Our starting design is a nanobody that lies across the strands of its target, a Ca2+-binding RTX toxin-like protein from Nocardioides. It makes contact through all three CDR loops and part of its framework. Every structure and outcome we discuss is a computed prediction, and none has been measured at the bench.

Here is the target: MNIKKIALTGFGTTAAAIALVAATGTGAQAATLHGTDYADFLNGTNYNDLIKGYNGNDEIWGNDGHDDLHGMGHRDQIYAGYGDDYAHGGAGYDYVEPGSGYDTVNLAKGHDRVYLWNDGYTDYIYCGAGYDTVEYYDWDYNDVFYGCENFVQV

And here is the starting nanobody: QVQLVESGGGLVQPGGSLRLSCAASGSSVRINRMGWYRQAPGEQRESVASMFRGDDTDYADSVKGRFTISRDNAKNTVALQMNSLKPEDTAVYYCHAVVHEGNRASPYWGQGTQVTVSS

Modelled complex:
């Protein structure tokens, strides 16, 4: 069988590239999710998850637990949820909601947005390169910002 | 609680058109994102088109130039105009919304509507 026949049958061609990645955090990962090069919906568990979107405009949900969330390429939306989370936007114009808990956000490259409300916990927000916007509902004086350009009350 | 009601699926010939509609109903909630995912048999669900905060649109590469998402500003309704349909567009199309209830965001899904493109 040649490559042209496989390509002509039409399917989610990059889904077969999913690989299990070892846990990275302080505890065992309950789930490790790998996206594809397409726009994926990646929904974690209520445990400590590792989620990688790869390419594509991904939607990532950490839910509860201490999660390690990576949008990577393209325009991603990350909803970290409850717990002490790490969210990395990657390249592209990303949107991050850290949620509740002690969160660390690295928006990385691009014109990114982070949405914050006053949860009483300290969040660390690294905006990175590009023109980045912090959107806030109720300012949390405990939050710490590095390299952020624009602050907007919403 | 939010409910998503889809309509407009069906059978169409290649090159034809369909218009999907999705209406969100529920009490005082903020809809952050609304759009469509699709899933063909044996495939993972993929985003087709979305509208973030009512005006920031995004499309899968495979549908750009053929599909158009639009919003009815008087209603929590989005529509997907699907033109130049191809057999590979055959899938169940799910309405999807990200909704804030207070400070908490949650994903919501419709029950899906079948789109079949066949000669």
């Amino acid at each position: 069988m040649n490559i042209k026949k496989i390509a002509l049958t039409g399917f989610g061609t990059t889904a077969a590239a999913i690989a299990l990645v070892a846990a990275t955090g302080t505890g065992a990962q309950a789930a490790t999710l790998h996206g594809t090069d397409y726009a994926d919906f990646l929904n974690g568990t209520n445990y400590n998850d590792l989620i990688k979107g790869y390419n594509g405009n991904d939607e990532i949900w950490g839910n509860d637990g201490h999660d390690d969330l990576h949008g990577m390429g393209h325009r991603d939306q990350i909803y970290a949820g409850y717990g002490d989370d790490y969210a990395h936007g990657g390249a592209g114009y990303d949107y991050v909601e850290p949620g509740s808990g002690y969160d660390t956000v690295n928006l990385a490259k691009g014109h990114d947005r982070v949405y914050l409300w006053n949860d009483g916990y300290t969040d660390y927000i690294y905006c990175g390169a590009g023109y980045d916007t912090v959107e806030y509902y109720d300012w949390d004086y405990n939050d710490v910002f590095y390299g952020c350009e624009n602050f907007v009350q919403v | 609680q939010v409910q998503l009601v889809e309509s407009g699926g069906g059978l169409v010939q290649p090159g034809g058109s369909l218009r999907l509609s999705c209406a969100a109903s529920g009490s005082s909630v903020r809809i952050n994102r609304m759009g469509w995912y699709r899933q063909a048999p044996g495939e993972q669900r993929e985003s087709v088109a979305s509208m973030f905060r009512g005006d920031d649109t995004d499309y899968a590469d495979s549908v750009k130039g053929r599909f158009t998402i639009s919003r009815d500003n008087a209603k929590n309704t989005v529509a997907l105009q699907m033109n130049s349909l191809k057999p590979e567009d055959t899938a169940v199309y799910y309405c999807h919304a990200v909704v804030h209830e207070g400070n908490r965001a949650s994903p919501y899904w419709g029950q899906g509507t079948q789109v079949t493109v066949s000669s």

We number each chain sequentially, without an antibody scheme. The nanobody's CDR3 rests on the target's aromatic Phe41, Trp61, Tyr79, Tyr82 and Trp117. In CDR1, Asn32 hydrogen-bonds to target Tyr79, and Arg33 forms a salt bridge with target Glu59. In CDR2, Arg53 pairs with target Glu135, and Asp56 with target Arg75 and Arg113. All substitutions are in the nanobody, and each variant is built on and compared with the best so far, which we call the working design.

We begin with Arg53Ile/Asp56Tyr/Asn103Gly, which ranks worse. Ile53 now packs against target Tyr115 and Val154, and Tyr56 against target Arg113 and Glu135, but the salt bridges from both positions are gone. Gly103 only grazes target Trp117. The nanobody shifts, gaining CDR1 contacts and losing framework ones. Trading charge pairs for packing may be the cost, though we cannot separate the substitutions.

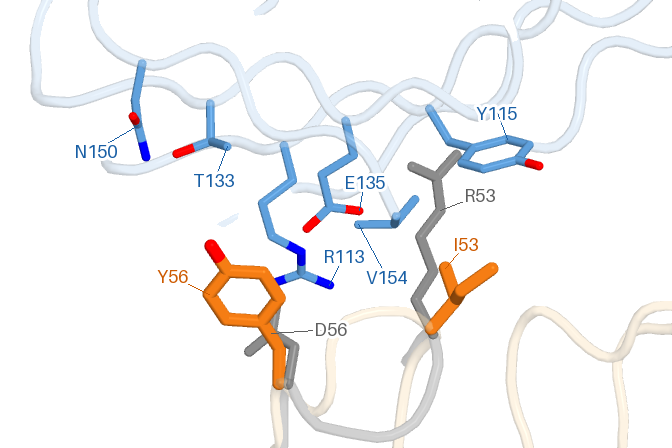
Arg53Ile/Asp56Tyr near target Arg113, Tyr115, Glu135 and Val154, with the old binder laid onto the new pose; old side chains are gray, new ones orange and target residues blue. Here and below, any dashes link polar atoms that lie close in one sampled model; only those that persist from model to model count as bonds in the text.

Arg33Ser/Asn103Gly/Pro107Phe ranks better and becomes the working design. Ser33 gives up the salt bridge to target Glu59, and Gly103 lets go of most of target Trp117. Phe107 keeps proline's partners, target Phe41 and Trp61, and also reaches Asn43. Elsewhere, the backbone of nanobody Thr57 gains a hydrogen bond to target Arg75, and nanobody His100 settles against target Tyr115. From this variant alone, no single substitution can take the credit.

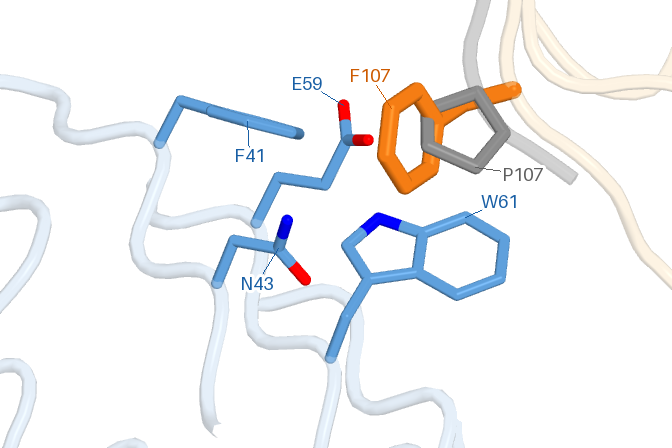
Pro107Phe beside target Phe41, Asn43, Glu59 and Trp61.

Asn32Leu, on its own, ranks worse. Asparagine hydrogen-bonds to target Tyr79 and rests against Tyr95, whereas leucine hardly meets either. Nanobody Arg53 also loses its hold on target Tyr95. Since leucine is similar in size, the polar amide is probably what suits this spot among tyrosine hydroxyls.

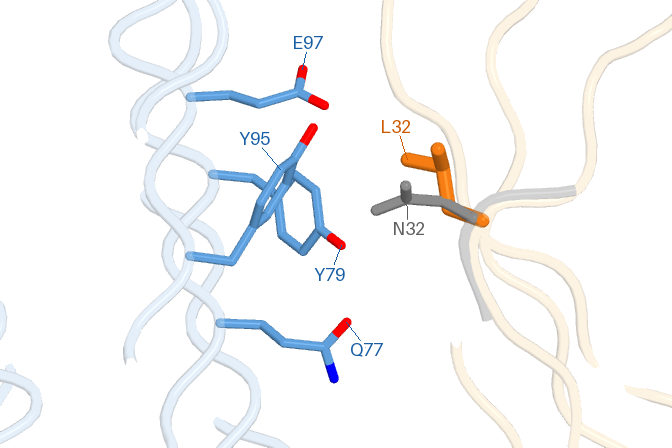
Asn32Leu among target Gln77, Tyr79, Tyr95 and Glu97.

With Ser33Arg/Arg53Lys/Val98Ile, the design ranks far worse. Arg33 recovers its salt bridge to target Glu59, and Ile98 adds packing on that same residue. Lys53, however, keeps none of arginine's contacts with target Tyr95 and Glu135, and the pose moves, loosening other parts of CDR2. Positive charge alone may not replace arginine's flat, hydrogen-bonding head, although the added bulk at 33 and 98 could also be responsible.

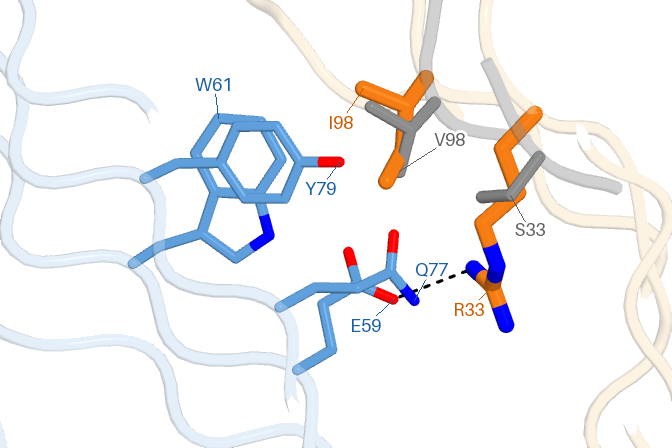
Val98Ile and Ser33Arg with target Glu59, Trp61, Gln77 and Tyr79.

Now take Phe107Pro, a return to the starting residue, which ranks about the same. Proline here contacts only target Trp61, dropping Phe41 and Asn43, and nanobody Ala105 comes off that tryptophan. We keep Phe107, but its extra contacts seem to matter little. The earlier gain therefore more likely comes from Arg33Ser, Asn103Gly or the two together.

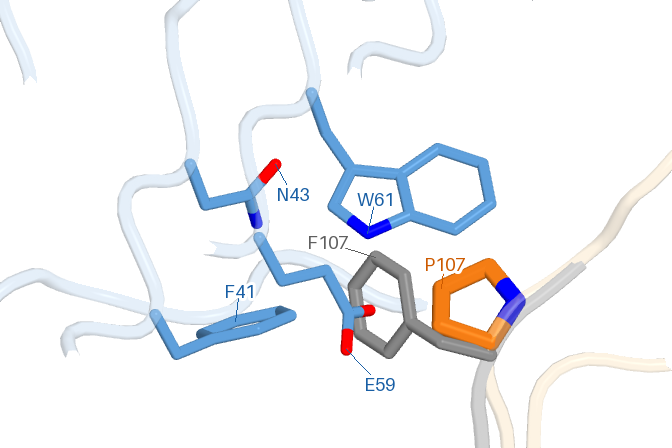
Phe107Pro next to target Phe41, Asn43, Glu59 and Trp61.

Arg30Tyr/Asp58Leu/His100Arg ranks far worse. Tyr30 finds no stable partner, and Leu58 stays against target Asn57 but cannot make aspartate's hydrogen bond to it. Arg100 looks well supplied, with a salt bridge to target Glu97 and a hydrogen bond to Tyr95. Yet the nanobody shifts, and its Thr57 loses the backbone bond to target Arg75. The new charge pair apparently does not make up for what is disturbed.

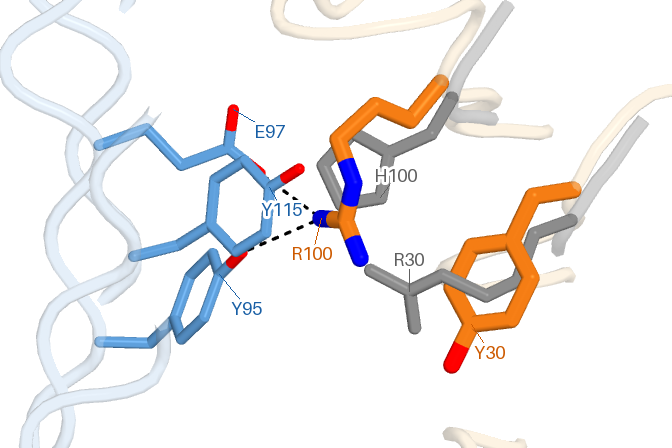
His100Arg and Arg30Tyr with target Tyr95, Glu97 and Tyr115.

Gly103Ala ranks better, and we carry it forward. Glycine only brushes the target, while alanine packs against target Trp117 and Tyr137 and makes a backbone hydrogen bond to Tyr115. Here the credit belongs to one added methyl group. It plausibly fills a small space by the aromatic rings, and alanine's more restricted backbone may steady the loop.

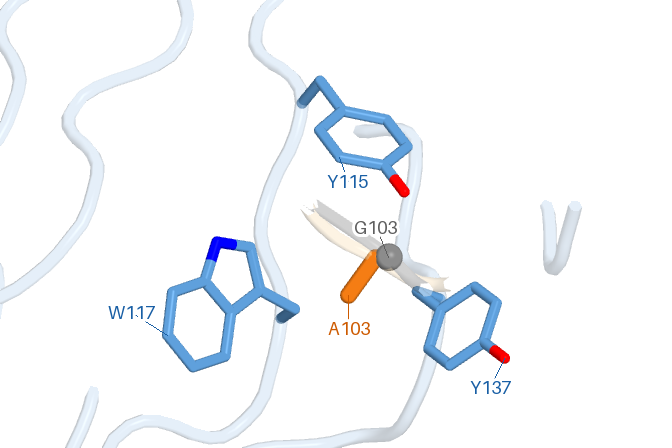
Gly103Ala beside target Tyr115, Trp117 and Tyr137.

Next comes Ser33Asp/Asp56Val/Gly102Arg, which ranks far worse. The variant cannot be placed reliably on the target, so we have only the old contacts to reason from. Valine cannot keep the salt bridge from position 56 to target Arg75, Asp33 could bring negative charge near target Glu59, and Arg102 adds bulk near target Tyr115 and Tyr137. Any of these might contribute.

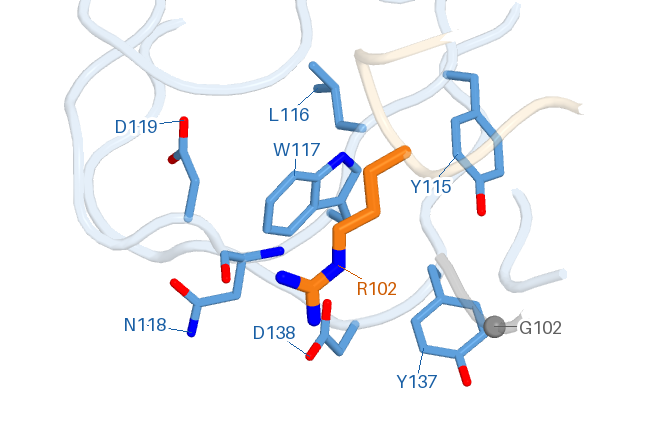
Gly102Arg, with the variant laid onto the earlier design's pose, near target Tyr115, Trp117, Tyr137 and Asp138.

Asn32Thr/His96Tyr/Arg104Lys also ranks far worse, with no trustworthy pose. In the working design, each of these positions both packs and hydrogen-bonds: Asn32 bonds to target Tyr79, His96 to target Glu59 and Arg104 to target Tyr82. The replacements can all form hydrogen bonds too, which suggests that reach and shape matter at one or more of these sites.

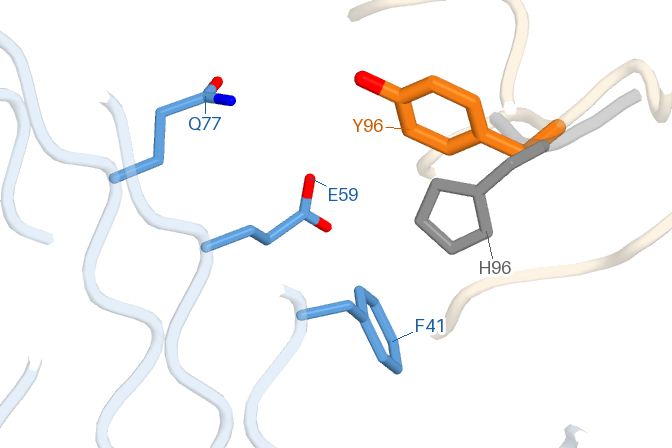
His96Tyr with target Phe41, Glu59 and Gln77.

The single substitution Phe52Ile ranks worse. Phenylalanine spans target Gln77 and Tyr95, but isoleucine reaches only Gln77, and neighbouring nanobody Arg53 loses its hydrogen bond to the tyrosine. Being hydrophobic seems insufficient here. The broad ring probably both covers target Tyr95 and helps position the arginine.

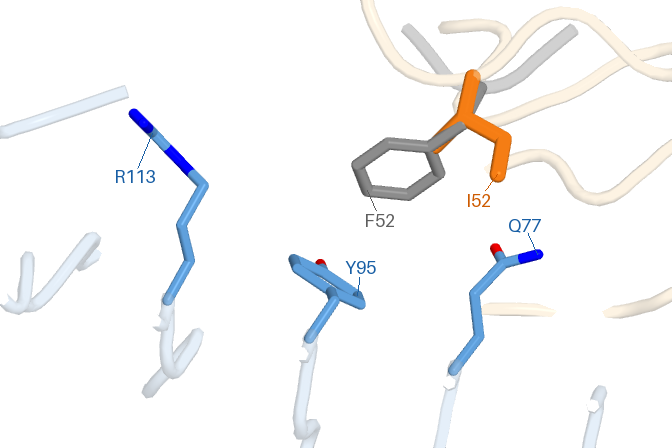
Phe52Ile near target Gln77, Tyr95 and Arg113.

For Ser33Asn/Gly102Asp/Ala103Arg, the ranking is essentially unchanged, so the working design stays. Asn33 gains a hydrogen bond to target Glu59 and packs against Gln77, while Asp102 has no lasting contact. Arg103 still lies on target Trp117 and Tyr137 and adds a salt bridge to Asp138, but lacks the backbone bond to Tyr115. Gains and losses may cancel, and in this combination position 103 has room for a long side chain.

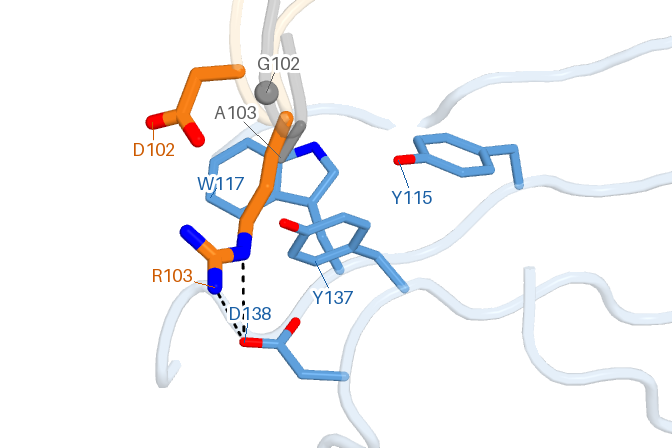
Ala103Arg and Gly102Asp with target Tyr115, Trp117, Tyr137 and Asp138.

Asn32Ser ranks worse. Serine holds neither target Tyr79 nor Tyr95, and the effect spreads into CDR3, where His100 comes off target Tyr115 and Ala103 loses target Tyr115 and Tyr137. Set this beside the leucine result: serine is polar but short, and leucine has the size without the polarity. Asparagine seems to suit the site because it offers both.

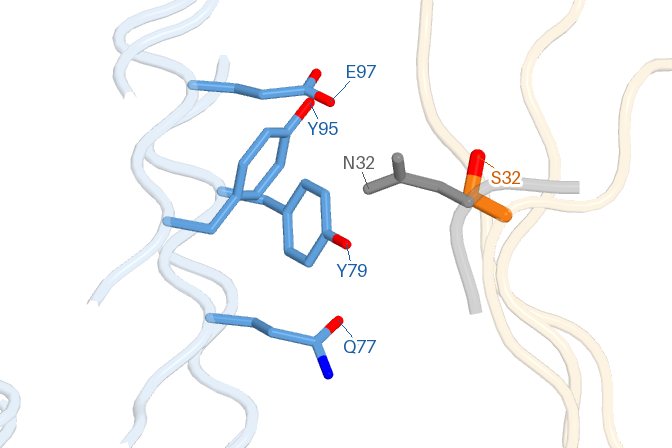
Asn32Ser among target Gln77, Tyr79, Tyr95 and Glu97.

Arg30His/Ser106Asn/Phe107Leu ranks far worse and yields no dependable pose. Arg30 and Ser106 only skim the target in the working design, and although Phe107 lies on target Phe41, Asn43 and Trp61, we have seen proline replace it at no clear cost. The contacts do not explain so large a drop.

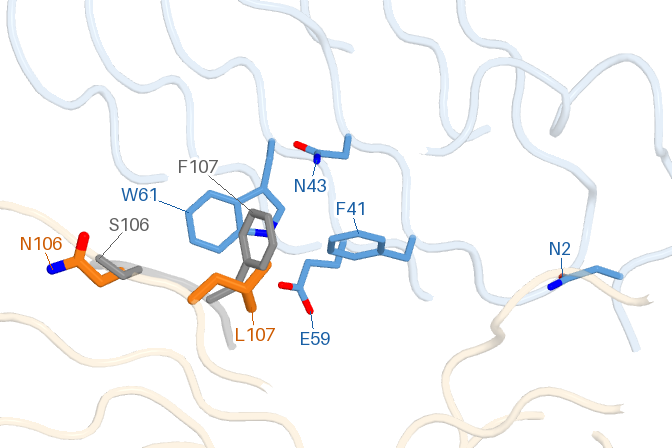
Phe107Leu and Ser106Asn near target Phe41, Asn43, Glu59 and Trp61.

When we make His96Gly/Gly102Leu/Arg104Leu, the design ranks far worse. Gly96 gives up histidine's packing on target Phe41 and its hydrogen bond to Glu59, and Leu102 finds nothing to hold. Leu104 still lies against target Tyr82 and Trp117 but cannot hydrogen-bond to the tyrosine. The pose shifts, and nanobody Ala103 loses its backbone bond. Removing polar anchors from separate parts of CDR3 is a plausible cause.

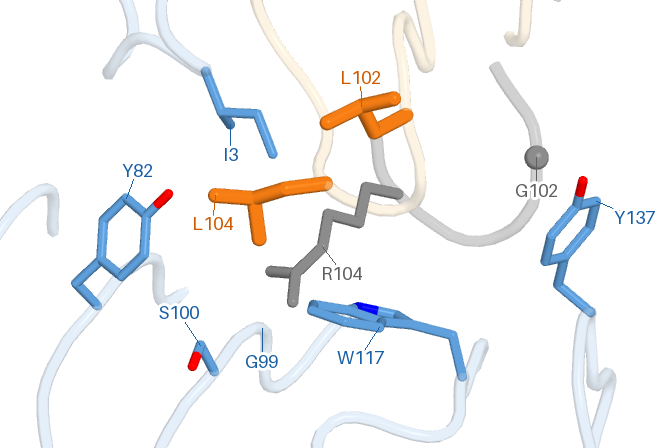
Arg104Leu and Gly102Leu with target Tyr82, Gly99, Trp117 and Tyr137.

Asn32Tyr/Ala103Gly/Ala105Leu ranks far worse, and its placement is too uncertain to read. It removes the asparagine that bonds to target Tyr79 and undoes the favourable alanine at 103. It also enlarges Ala105, which sits against target Trp61 and Tyr79. Crowding there is possible, but this variant does not isolate it.

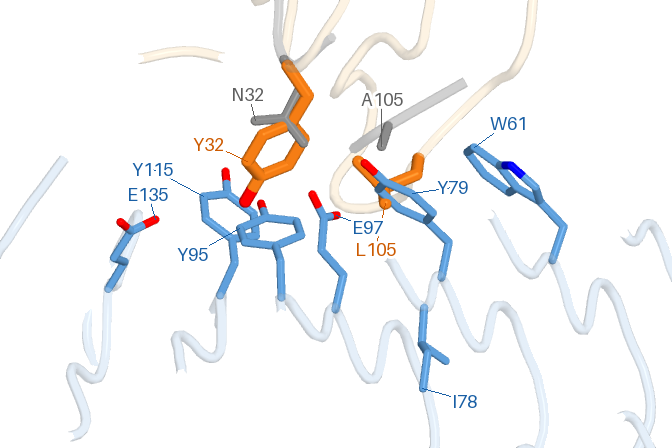
Asn32Tyr and Ala105Leu, with the variant laid onto the earlier design's pose, among target Trp61, Tyr79, Tyr95 and Glu97.

Gly102Asp by itself ranks level with the working design and is not kept. Aspartate makes a hydrogen bond to target Tyr137, which glycine only grazes. That bond may simply replace one to water, leaving little net benefit.

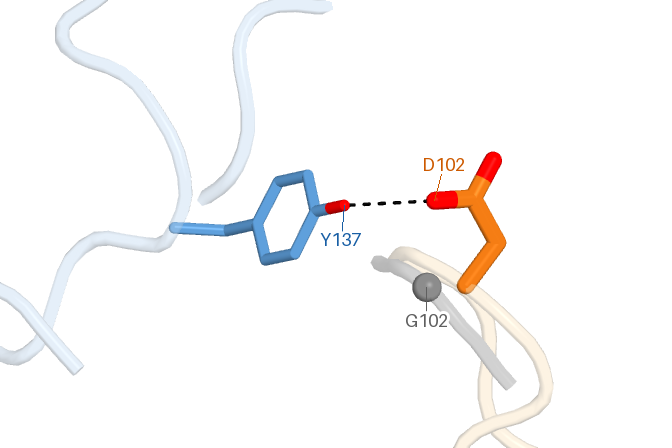
Gly102Asp beside target Tyr137.

Ser33Arg/Asp56Lys/Ser106Ile ranks far worse, without a reliable pose. Asp56 pairs with target Arg75 in the working design, so lysine would put positive charge against positive charge. That is a reasonable suspect, but Arg33 also returns here, as it did in another poorly ranked variant, and Ile106 adds bulk near target Trp61.

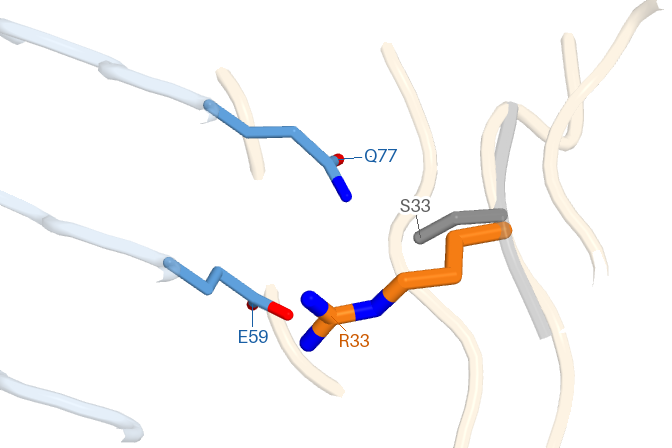
Ser33Arg, with the variant laid onto the earlier design's pose, near target Glu59 and Gln77.

Asp56Trp/Thr57Glu/His100Tyr ranks about the same and is not carried forward. Trp56 lies against target Arg75 without the salt bridge, and Glu57 loses the backbone bond to it. Tyr100 keeps histidine's contacts with target Glu97 and Tyr115 and adds a hydrogen bond to Tyr95. In the shifted pose, the backbone of nanobody Ala105 also bonds to target Glu97. Gains in CDR3 may be offsetting losses in CDR2.

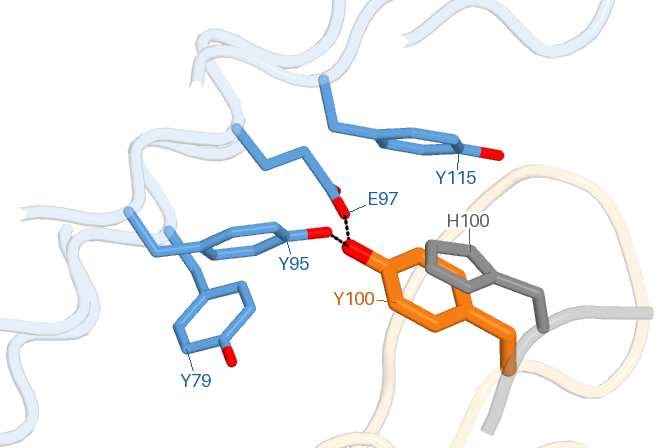
His100Tyr among target Tyr79, Tyr95, Glu97 and Tyr115.

That leaves Arg33Ser/Asn103Ala/Pro107Phe, written relative to the start, as our best design overall. It ranks better than the starting nanobody, and its interface is predicted with moderate confidence.

Here is its sequence: QVQLVESGGGLVQPGGSLRLSCAASGSSVRINSMGWYRQAPGEQRESVASMFRGDDTDYADSVKGRFTISRDNAKNTVALQMNSLKPEDTAVYYCHAVVHEGARASFYWGQGTQVTVSS

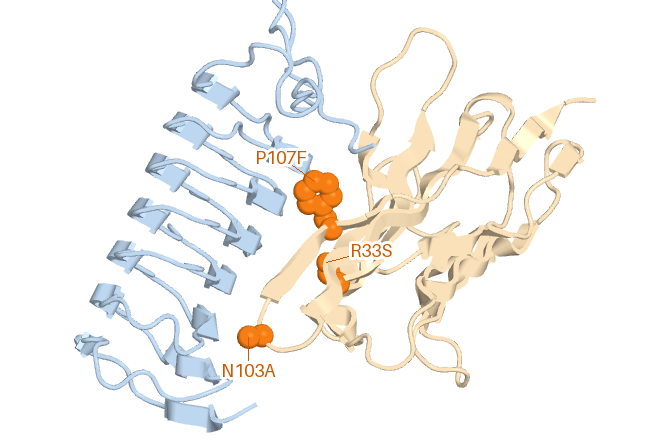
The whole final complex, with the target pale blue, the nanobody pale orange and the side chains of Arg33Ser/Asn103Ala/Pro107Phe as orange spheres.

So what does this target want from a binder? The predictions favor residues that lie against its exposed aromatic rings while hydrogen-bonding to its tyrosines and acids. The clearest evidence comes from single substitutions: asparagine at nanobody position 32 for target Tyr79 and Tyr95, phenylalanine at 52 for target Gln77 and Tyr95, and alanine over glycine at 103 for target Tyr115, Trp117 and Tyr137.

With less certainty, because they change only in combination, the predictions favor keeping the nanobody's Arg53 by target Tyr95 and Glu135, Asp58 by target Asn57, His96 by target Phe41 and Glu59, and Arg104 by target Tyr82. The same goes for its compact Val98 and Ala105 on target Trp61 and Tyr79. The best-ranked designs have a small polar residue at 33, aspartate or tryptophan at 56 against target Arg75, and a hydrogen-bonding ring at 100 against target Glu97. Position 102 accepts glycine or aspartate, and 107 phenylalanine or proline.

The predictions argue against losing the amide at 32 or the ring at 52, against replacing several hydrogen-bonding residues at once and, more tentatively, against positive charge at 33 or 56. Nor do they reward a new salt bridge or hydrogen bond for its own sake, so judge each added contact by what happens to the rest of the interface.